# Shaping a nanobody against an antibiotic biosynthesis monooxygenase

The starting design is a 126-residue nanobody (VHH) that sits against an antibiotic biosynthesis monooxygenase from an Anaerolineales bacterium, mainly through its CDR2 loop.

Target sequence: MKNKHGGNVSATTIKRIGTMTAQPDKGDELAAFAREIIMPALQMAEGCLSCELLRSQSDPNTIMIIEHWTSEAHHQASVKHIRPEDIQRVMGLLAGAPAGDYYHSLTLFQADHAE

Starting nanobody: QVQLVESGGGLVQAGDSLRLSCAASGRTSGVWADGWFRQALGKEREFVAVILNIFDYTYYTDSVKGRFTISRDNAKNTVYLQMNSLKPEDTAVYYCARLVSIKDPRAYDPSDYDYWGQGTQVTVSS

Structure prediction before any mutation:
């Protein structure tokens, strides 16, 4: 019932994938920051279709956020939902510059409940 | 290595607009911030605008807020400064700069920046 053909089908949506790595012993703080500050800000943002916060198994200081947006412009505008002091706080947790890029989806499959 | 080349400066009248470009060549990974600084004759280099690699968050010196806009085109490895409603006090050599080794996360201090362009002159007549 929710898969209407309206605005989502008529325009190419986009994925944003970002990675952040915390300083030694700050991985839990970074993960908590992402869960408590970043994810709610993205959830409030216009054009955010879905968002998933991930933590690396091999390096627990590294998180990844996989975001699905109506457009790049919507993602870029989402920063208004994060306070400047929170930007400064997260930069103080990082070991290096964050990385990120935009991706067009080529294929998506989801398993149904029938086996 | 990173090389930065500014362009788009010139002589304009008060109230005009200019768009500065900073074309970067070389590695783009590990960048914390790109910034614009300016130096008027007889004065020290001062912060104008910065765009952070985190959320593309932007900061501006107070005298340019609402008039100048920093932006980035990652596909072209280019940073822009759109300058509207120019005033004679905006007259300066404008430099772009790139920060790859973070020291102050606010990125206001020119002494923290690792790479600099040669500068482009902007002159605003009254």

All structures here, and all verdicts on whether a change helps, harms or preserves binding, come from computation rather than measurement. Numbering runs sequentially along each chain, not by an antibody scheme.

In CDR2, Leu52, Ile54, Phe55 and Tyr57 meet a largely hydrophobic target surface spanning helices and loops, while Asn53 hydrogen-bonds to the backbone of target Pro98. Trp32 in CDR1 lies along the target's Met91 to Ala97 stretch. In CDR3, Pro105 touches target Met91 and Arg106 touches target Gln88.

Each candidate changes the nanobody and is compared with the baseline, the best design so far.

## Candidate 1

The changes are Ile54Asp, Tyr57Phe and Arg106Thr. Ile54 touches target Val90, Met91 and Pro98; Tyr57 meets target Val79, Pro84 and Ile87; Arg106 reaches target Gln88. True or false: this candidate is predicted to bind less tightly than the baseline.

Result: True, far less tightly. No reliable binding arrangement emerges. Placing a charged aspartate among nonpolar groups is a plausible cause, though the changes are not separated.

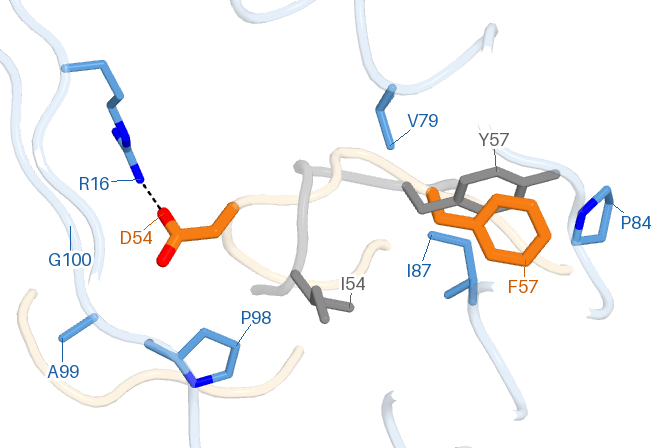
Tyr57Phe and Ile54Asp near target Val79, Ile87 and Pro98, with old side chains gray, new ones orange and target residues blue. These views use one predicted model apiece and draw its polar contacts as dashes; the description keeps to bonds found in a majority of the models.

## Candidate 2

Phe55Gly removes a ring that contacts target Ile38, Val79, Ile82 and Ile87. In CDR3, Arg106Tyr replaces the partner of target Gln88, while Ser101Arg and Asp112Glu alter residues without lasting contacts. Is this set expected to enhance or reduce affinity?

Result: Expected to reduce it sharply. The complex cannot be modelled with confidence. Glycine probably leaves the hydrophobic pocket empty.

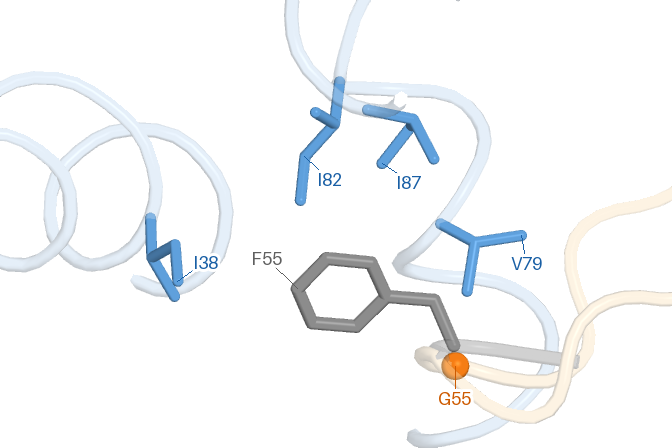
Phe55Gly with target Ile38, Val79, Ile82 and Ile87.

## Candidate 3

Val31Ile, Trp32Phe and Phe55Val all keep nonpolar side chains. Val31 grazes target Ala97, Trp32 covers target Met91, Leu94, Gly96 and Ala97, and Phe55 occupies its pocket. Is predicted binding up, down or flat?

Result: Far down, with no dependable placement. Two large side chains shrink together, suggesting that size and shape matter alongside hydrophobicity.

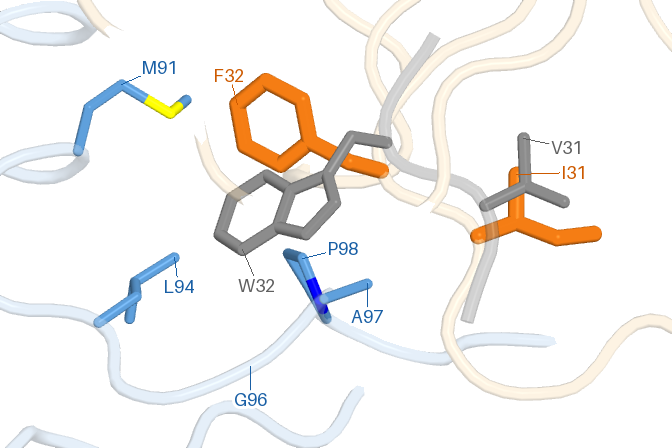
Trp32Phe and Val31Ile beside target Met91, Leu94 and Ala97.

## Candidate 4

Asn53Arg, Phe55Gly and Tyr57Val all fall in CDR2. Asn53 bonds to the backbone of target Pro98, and both rings touch target Val79 and Ile87. True or false: modelled binding is weaker than the baseline's.

Result: True, much weaker. The nanobody's position is uncertain. Losing both rings likely removes much of the loop's nonpolar surface.

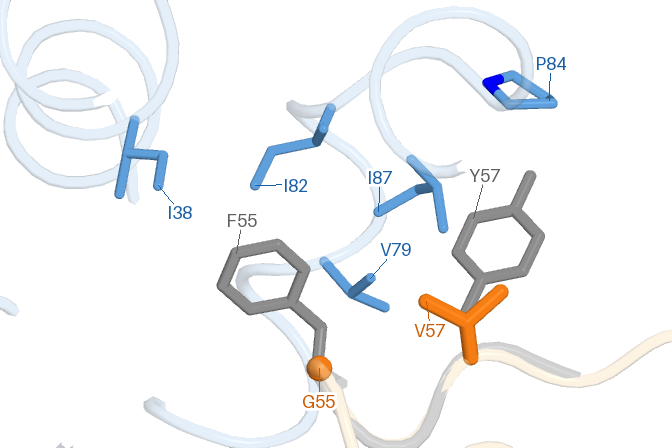
Phe55Gly and Tyr57Val, laid onto the earlier design's pose, near target Ile38, Val79 and Ile87.

## Candidate 5

Leu52Tyr and Asp56Tyr add rings to CDR2. Leu52 touches target Met91, while Asp56 has no consistent partner. Should they enhance or reduce predicted affinity?

Result: Expected to enhance it greatly, and this becomes the baseline. Tyr52 keeps the Met91 contact, Tyr56 rests against target Gln76, and the nanobody's Ile102 now reaches target Gly96. The rings probably bury more surface, though their shares are unknown.

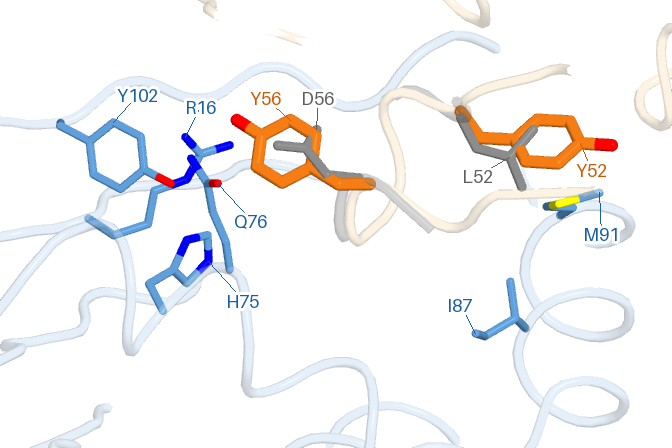
Asp56Tyr and Leu52Tyr near target Gln76 and Met91.

## Candidate 6

Tyr56Asp restores the aspartate opposite target Gln76. Tyr57Ser trims a ring touching target Pro84 and Ile87, and Arg106Lys alters a residue now only brushing target Gln88 and Met91. Up, down or flat for computed binding?

Result: Far down, so the baseline stands. Asp56 makes no lasting contact, Ser57 keeps only Ile87, and Phe55 loses Ile87. Lys106 does meet Gln88, but the thinner CDR2 packing seems to outweigh that.

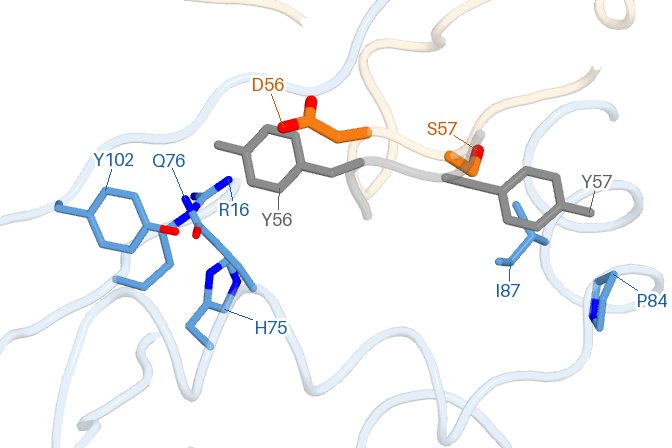
Tyr57Ser and Tyr56Asp near target Gln76, Pro84 and Ile87.

## Candidate 7

Gly30Asn adds a side chain where CDR1 grazes target Ala97. Ile54Phe enlarges a residue touching target Val90 and Pro98. True or false: the prediction is looser binding.

Result: True, much looser. Asn30 still only grazes Ala97. Phe54 trades Val90 for target Met20, and Trp32 loses target Gly96. These modest shifts do not explain so large a drop.

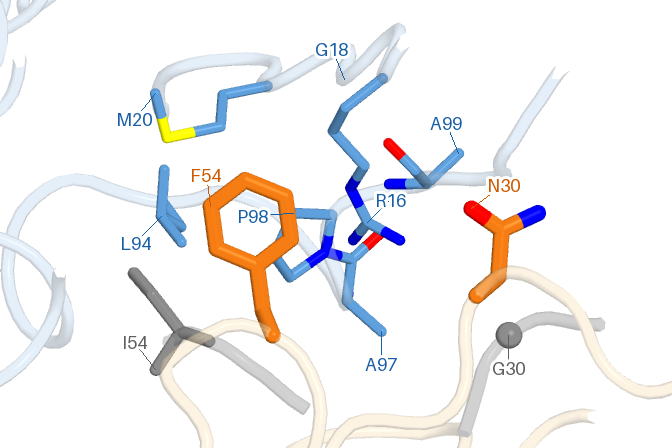
Ile54Phe and Gly30Asn near target Met20, Ala97 and Pro98.

## Candidate 8

Trp32Thr replaces the ring covering target Met91, Leu94 and Gly96 through Pro98. Tyr56Trp enlarges the partner of target Gln76, and Tyr57Gly removes the side chain beside target Pro84 and Ile87. Is affinity expected to rise or fall?

Result: Expected to fall steeply, with no trustworthy complex. Threonine probably cannot cover the loop as tryptophan does, although the CDR2 changes may contribute.

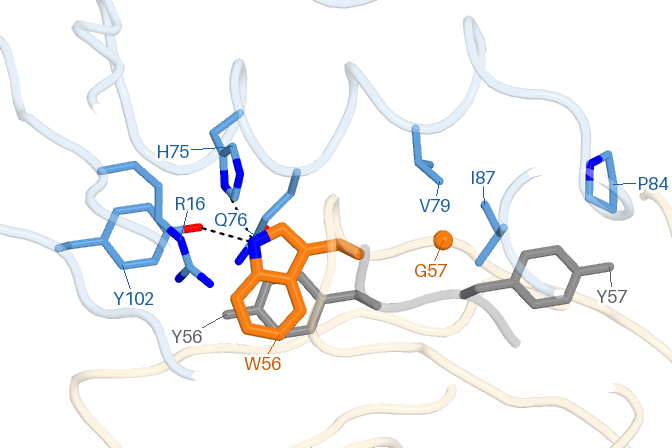
Tyr56Trp and Tyr57Gly near target Gln76, Pro84 and Ile87.

## Candidate 9

Tyr56Val and Tyr57Val shrink the rings facing target Gln76, Pro84 and Ile87. Ile102Leu reshapes the CDR3 residue touching target Gly96. Up, down or flat for predicted binding?

Result: Down. Val56 only skims Gln76 and its surroundings, Val57 contacts target Val79 and Ile87, and Leu102 shifts to target Met91. Shrinking both neighbours at once may loosen the fit.

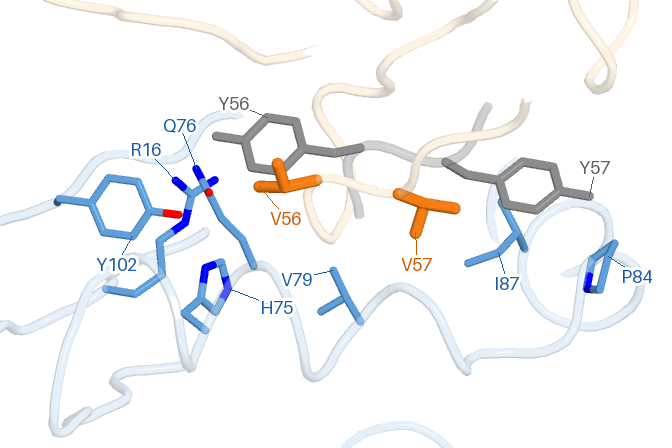
Tyr57Val and Tyr56Val near target Gln76, Val79 and Ile87.

## Candidate 10

Phe55Ala leaves a methyl group facing target Ile38, Val79, Ile82 and Ile87. Arg106Lys keeps the positive charge that lightly touches target Gln88 and Met91. True or false: predicted binding weakens.

Result: True, severely, and no convincing arrangement appears. The emptied pocket is the likelier cause, since candidate 6 still forms a modelled complex with Lys106.

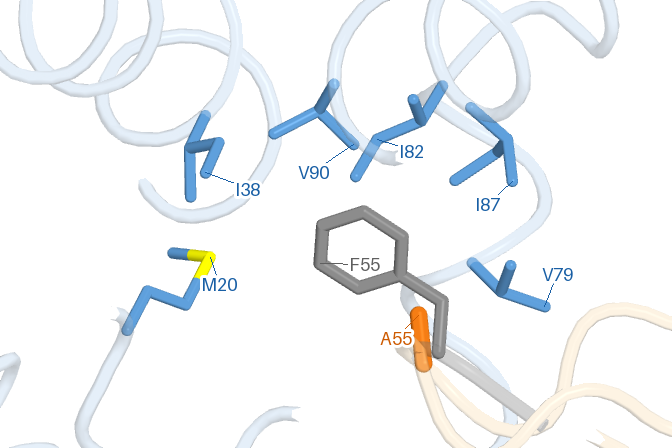
Phe55Ala among target Met20, Ile38, Ile82 and Ile87.

## Candidate 11

Trp32Phe shrinks the ring along the target's Met91 to Pro98 stretch. Ile102Leu, Arg106Leu and Tyr108Thr alter CDR3, where Ile102 touches target Gly96, Arg106 brushes target Gln88 and Met91, and Tyr108 has no regular partner. Is the expected effect enhancing or reducing?

Result: Expected to be strongly reducing. Phe32 loses target Leu94, Leu102 moves to Met91, Leu106 grazes only Gln88, and Thr108 stays unengaged. Reduced loop coverage may account for part of the loss.

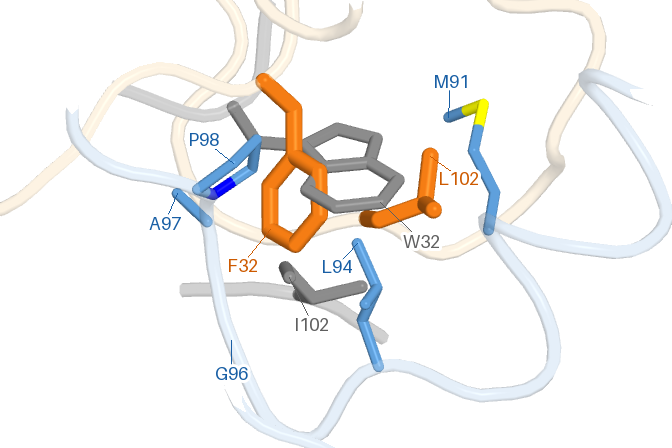
Trp32Phe and Ile102Leu near target Met91, Leu94 and Gly96.

## Candidate 12

Gly30Asn and Ile54Phe return, again replacing residues beside target Ala97, Val90 and Pro98. With them come Lys103Thr and Ala107Asp, at CDR3 positions without steady contacts. Is modelled binding up, down or flat?

Result: Up, and all four changes enter the baseline. Asn30 hydrogen-bonds to the backbone of target Ala97, and Phe54 lies against target Gly18, Met20 and Pro98. Arg106 gains target Met91 and a hydrogen bond to the backbone of target Gln88, while framework Asn74 reaches target Tyr102. Phe55 gives up target Val79 and Ile87, and Ile102 loses target Gly96.

Only the CDR3 pair distinguishes this from candidate 7. Thr103 merely skims the target and Asp107 has no stable contact, so they may act indirectly, through loop shape or charge.

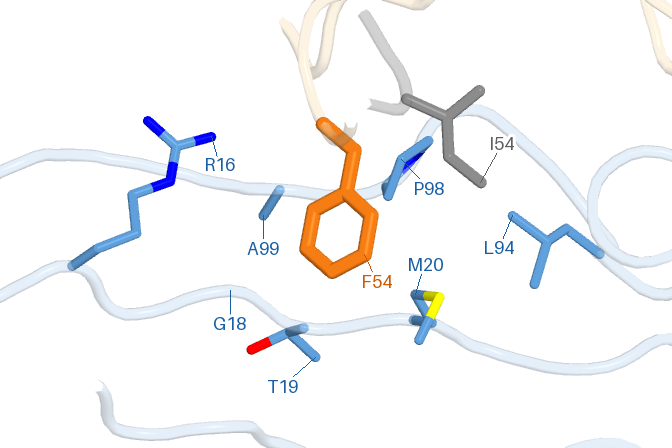
Ile54Phe beside target Gly18, Met20 and Pro98.

## Candidate 13

Asp104Asn neutralizes a CDR3 residue with no persistent contact, and Tyr108Pro replaces one that grazes target Gln88. True or false: this pair is predicted to loosen binding.

Result: True. Neither new residue engages the target, yet Arg106 loses its hydrogen bond and its contacts with target Gln88 and Met91. These positions probably help hold the loop in shape.

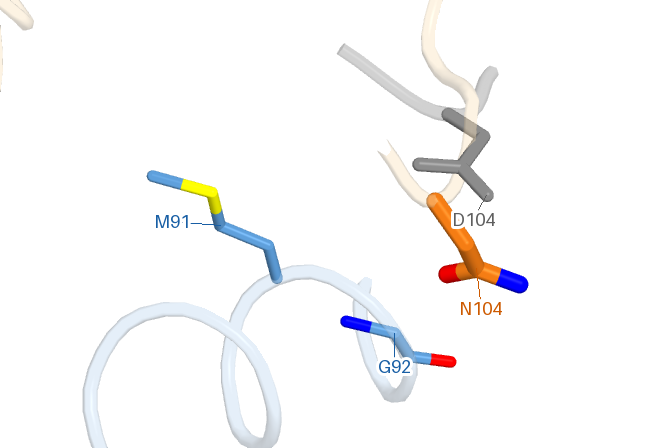
Asp104Asn near target Met91 and Gly92.

## Candidate 14

The changes are Asn53Asp, Phe54Leu and Tyr56Val. Asn53 brushes target Arg16, Pro98 and Gly100; Phe54 meets target Gly18, Met20 and Pro98; Tyr56 touches target His75, Gln76 and Tyr102. Are they expected to enhance or reduce affinity?

Result: Expected to do neither, so the baseline stays. Asp53 forms a salt bridge with Arg16, Leu54 contacts target Met91 and Pro98, and Val56 keeps Gln76. Phe55 regains target Val79 and Ile87. These gains plausibly offset the lost rings.

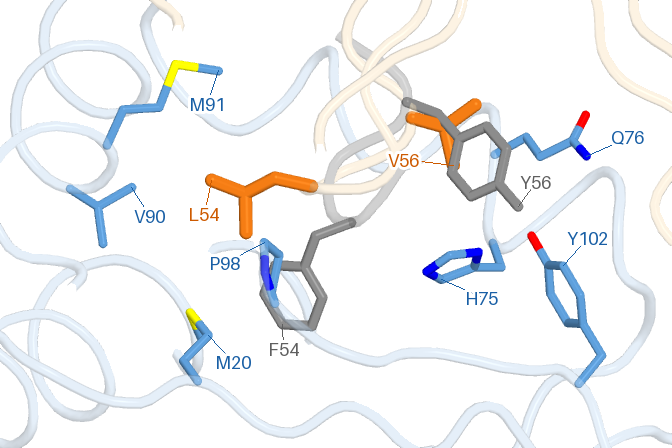
Phe54Leu and Tyr56Val near target Gln76, Met91 and Pro98.

## Candidate 15

Tyr52Phe removes a hydroxyl from the ring touching target Met91, and Phe54Tyr adds one to the ring beside target Gly18, Met20 and Pro98. Tyr56Asp replaces the partner of target His75, Gln76 and Tyr102. Up, down or flat for predicted binding?

Result: Far down, without a reliable placement. A hydroxyl may fit poorly in the nonpolar site at 54, and Asp56 again offers little surface.

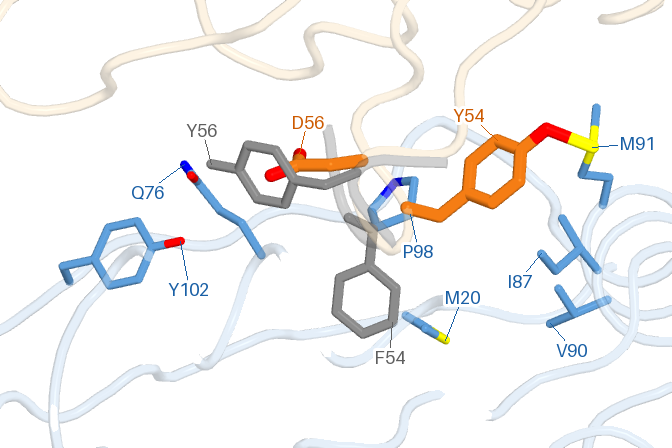
Phe54Tyr and Tyr56Asp near target Met20, Gln76 and Pro98.

## Candidate 16

Val31Trp and Trp32Ile move CDR1's bulk from the residue covering target Leu94 and Gly96 through Pro98 to a neighbour that only grazes this loop. Phe54Gln and Phe55Tyr add polarity where the rings meet target Met20 and Pro98, and Ile38, Ile82 and Val90, respectively. True or false: computed binding weakens.

Result: True, drastically. The model finds no dependable arrangement. Buried polar groups and the loss of Trp32 are both plausible causes.

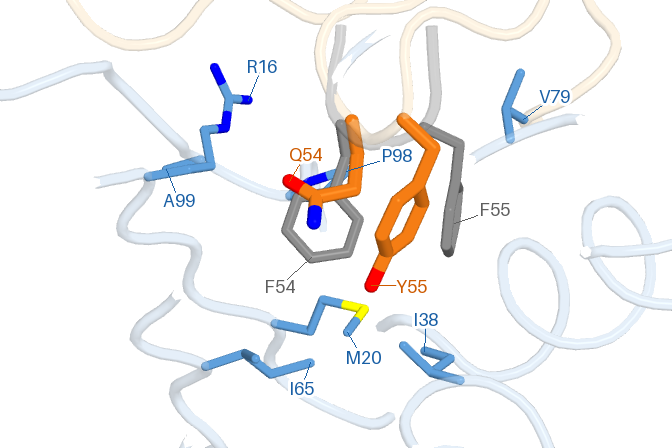
Phe54Gln and Phe55Tyr near target Met20, Ile38 and Pro98.

## Candidate 17

Phe55Leu, Tyr56Ser and Tyr57Glu replace consecutive rings. Phe55 touches target Ile38, Ile82 and Val90; Tyr56 meets target His75, Gln76 and Tyr102; Tyr57 contacts target Pro84 and Ile87. Is predicted affinity enhanced or reduced?

Result: Expected to be greatly reduced, with the binding position unresolved. Smaller side chains likely leave gaps, and glutamate brings charge to a nonpolar patch.

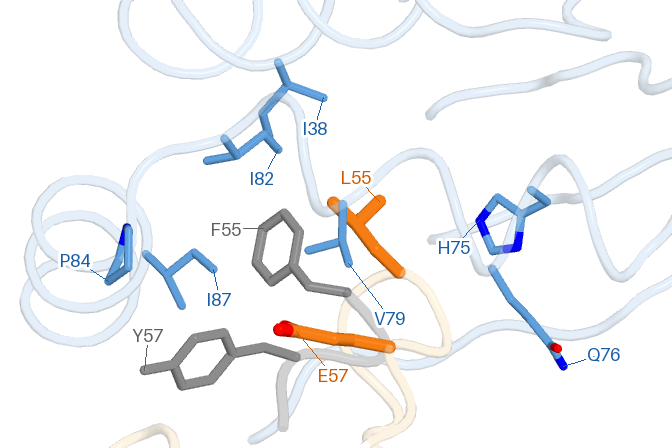
Phe55Leu and Tyr57Glu near target Ile38, Ile82 and Ile87.

## Candidate 18

Val31Phe enlarges a residue skimming target Ala97 and Pro98. Tyr57Asn replaces the ring against target Pro84 and Ile87, and Ile102Val shortens a residue now without steady contact. Is modelled binding up, down or flat?

Result: Up, and all three changes are kept. Phe31 still only skims the loop, Asn57 retains Ile87, and Val102 stays unengaged. These contacts do not explain the gain, but a ring at 57 is evidently dispensable here.

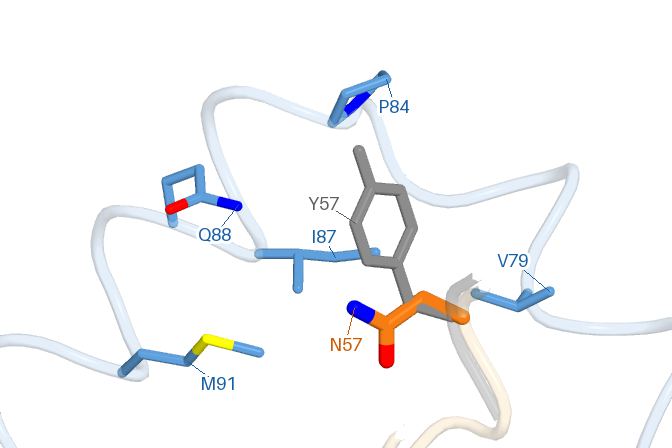
Tyr57Asn near target Pro84 and Ile87.

## What the predictions favor

Candidate 18 is the best design overall, with a confidently modelled interface and far better predicted binding than the start. It carries Gly30Asn, Val31Phe, Leu52Tyr, Ile54Phe, Asp56Tyr, Tyr57Asn, Ile102Val, Lys103Thr and Ala107Asp.

Final nanobody: QVQLVESGGGLVQAGDSLRLSCAASGRTSNFWADGWFRQALGKEREFVAVIYNFFYNTYYTDSVKGRFTISRDNAKNTVYLQMNSLKPEDTAVYYCARLVSVTDPRDYDPSDYDYWGQGTQVTVSS

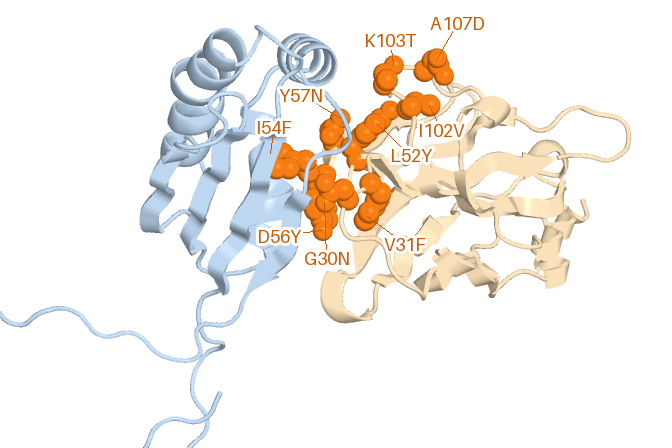
The whole final complex, with the target pale blue, the nanobody pale orange and side chains that differ from the start as orange spheres.

Because changes come in groups, preferences at single positions are inferences. The predictions favor a hydrophobic CDR2 core. Phe55 sits among target Met20, Ile38, Ile82, Ile87 and Val90, and every candidate replacing it fares far worse. Position 54 suits a nonpolar side chain against target Pro98: phenylalanine when accompanied by Thr103 and Asp107, or isoleucine or leucine in other settings.

Around this core, the predictions favor tyrosine at 52 against target Met91 and at 56 against target Gln76 and Tyr102, although Val56 is tolerated in one combination. Position 57 can be a small, neutral asparagine beside target Ile87. In CDR1, Trp32 provides a broad ring over the target's Leu94 to Pro98 loop, and in CDR3, Pro105 rests on target Met91.

Hydrogen bonds complete the modelled fit. Asn30 and Arg106 bond to the backbones of target Ala97 and Gln88, Asn53 and Phe54 make backbone bonds to target Arg16, and framework Asn74 bonds to target Asp101.

The predictions argue against replacing Trp32, Phe55 or Arg106, putting polar groups at 54, and returning aspartate to 56. They also caution against treating CDR3 residues as free to change merely because they make little contact with the target.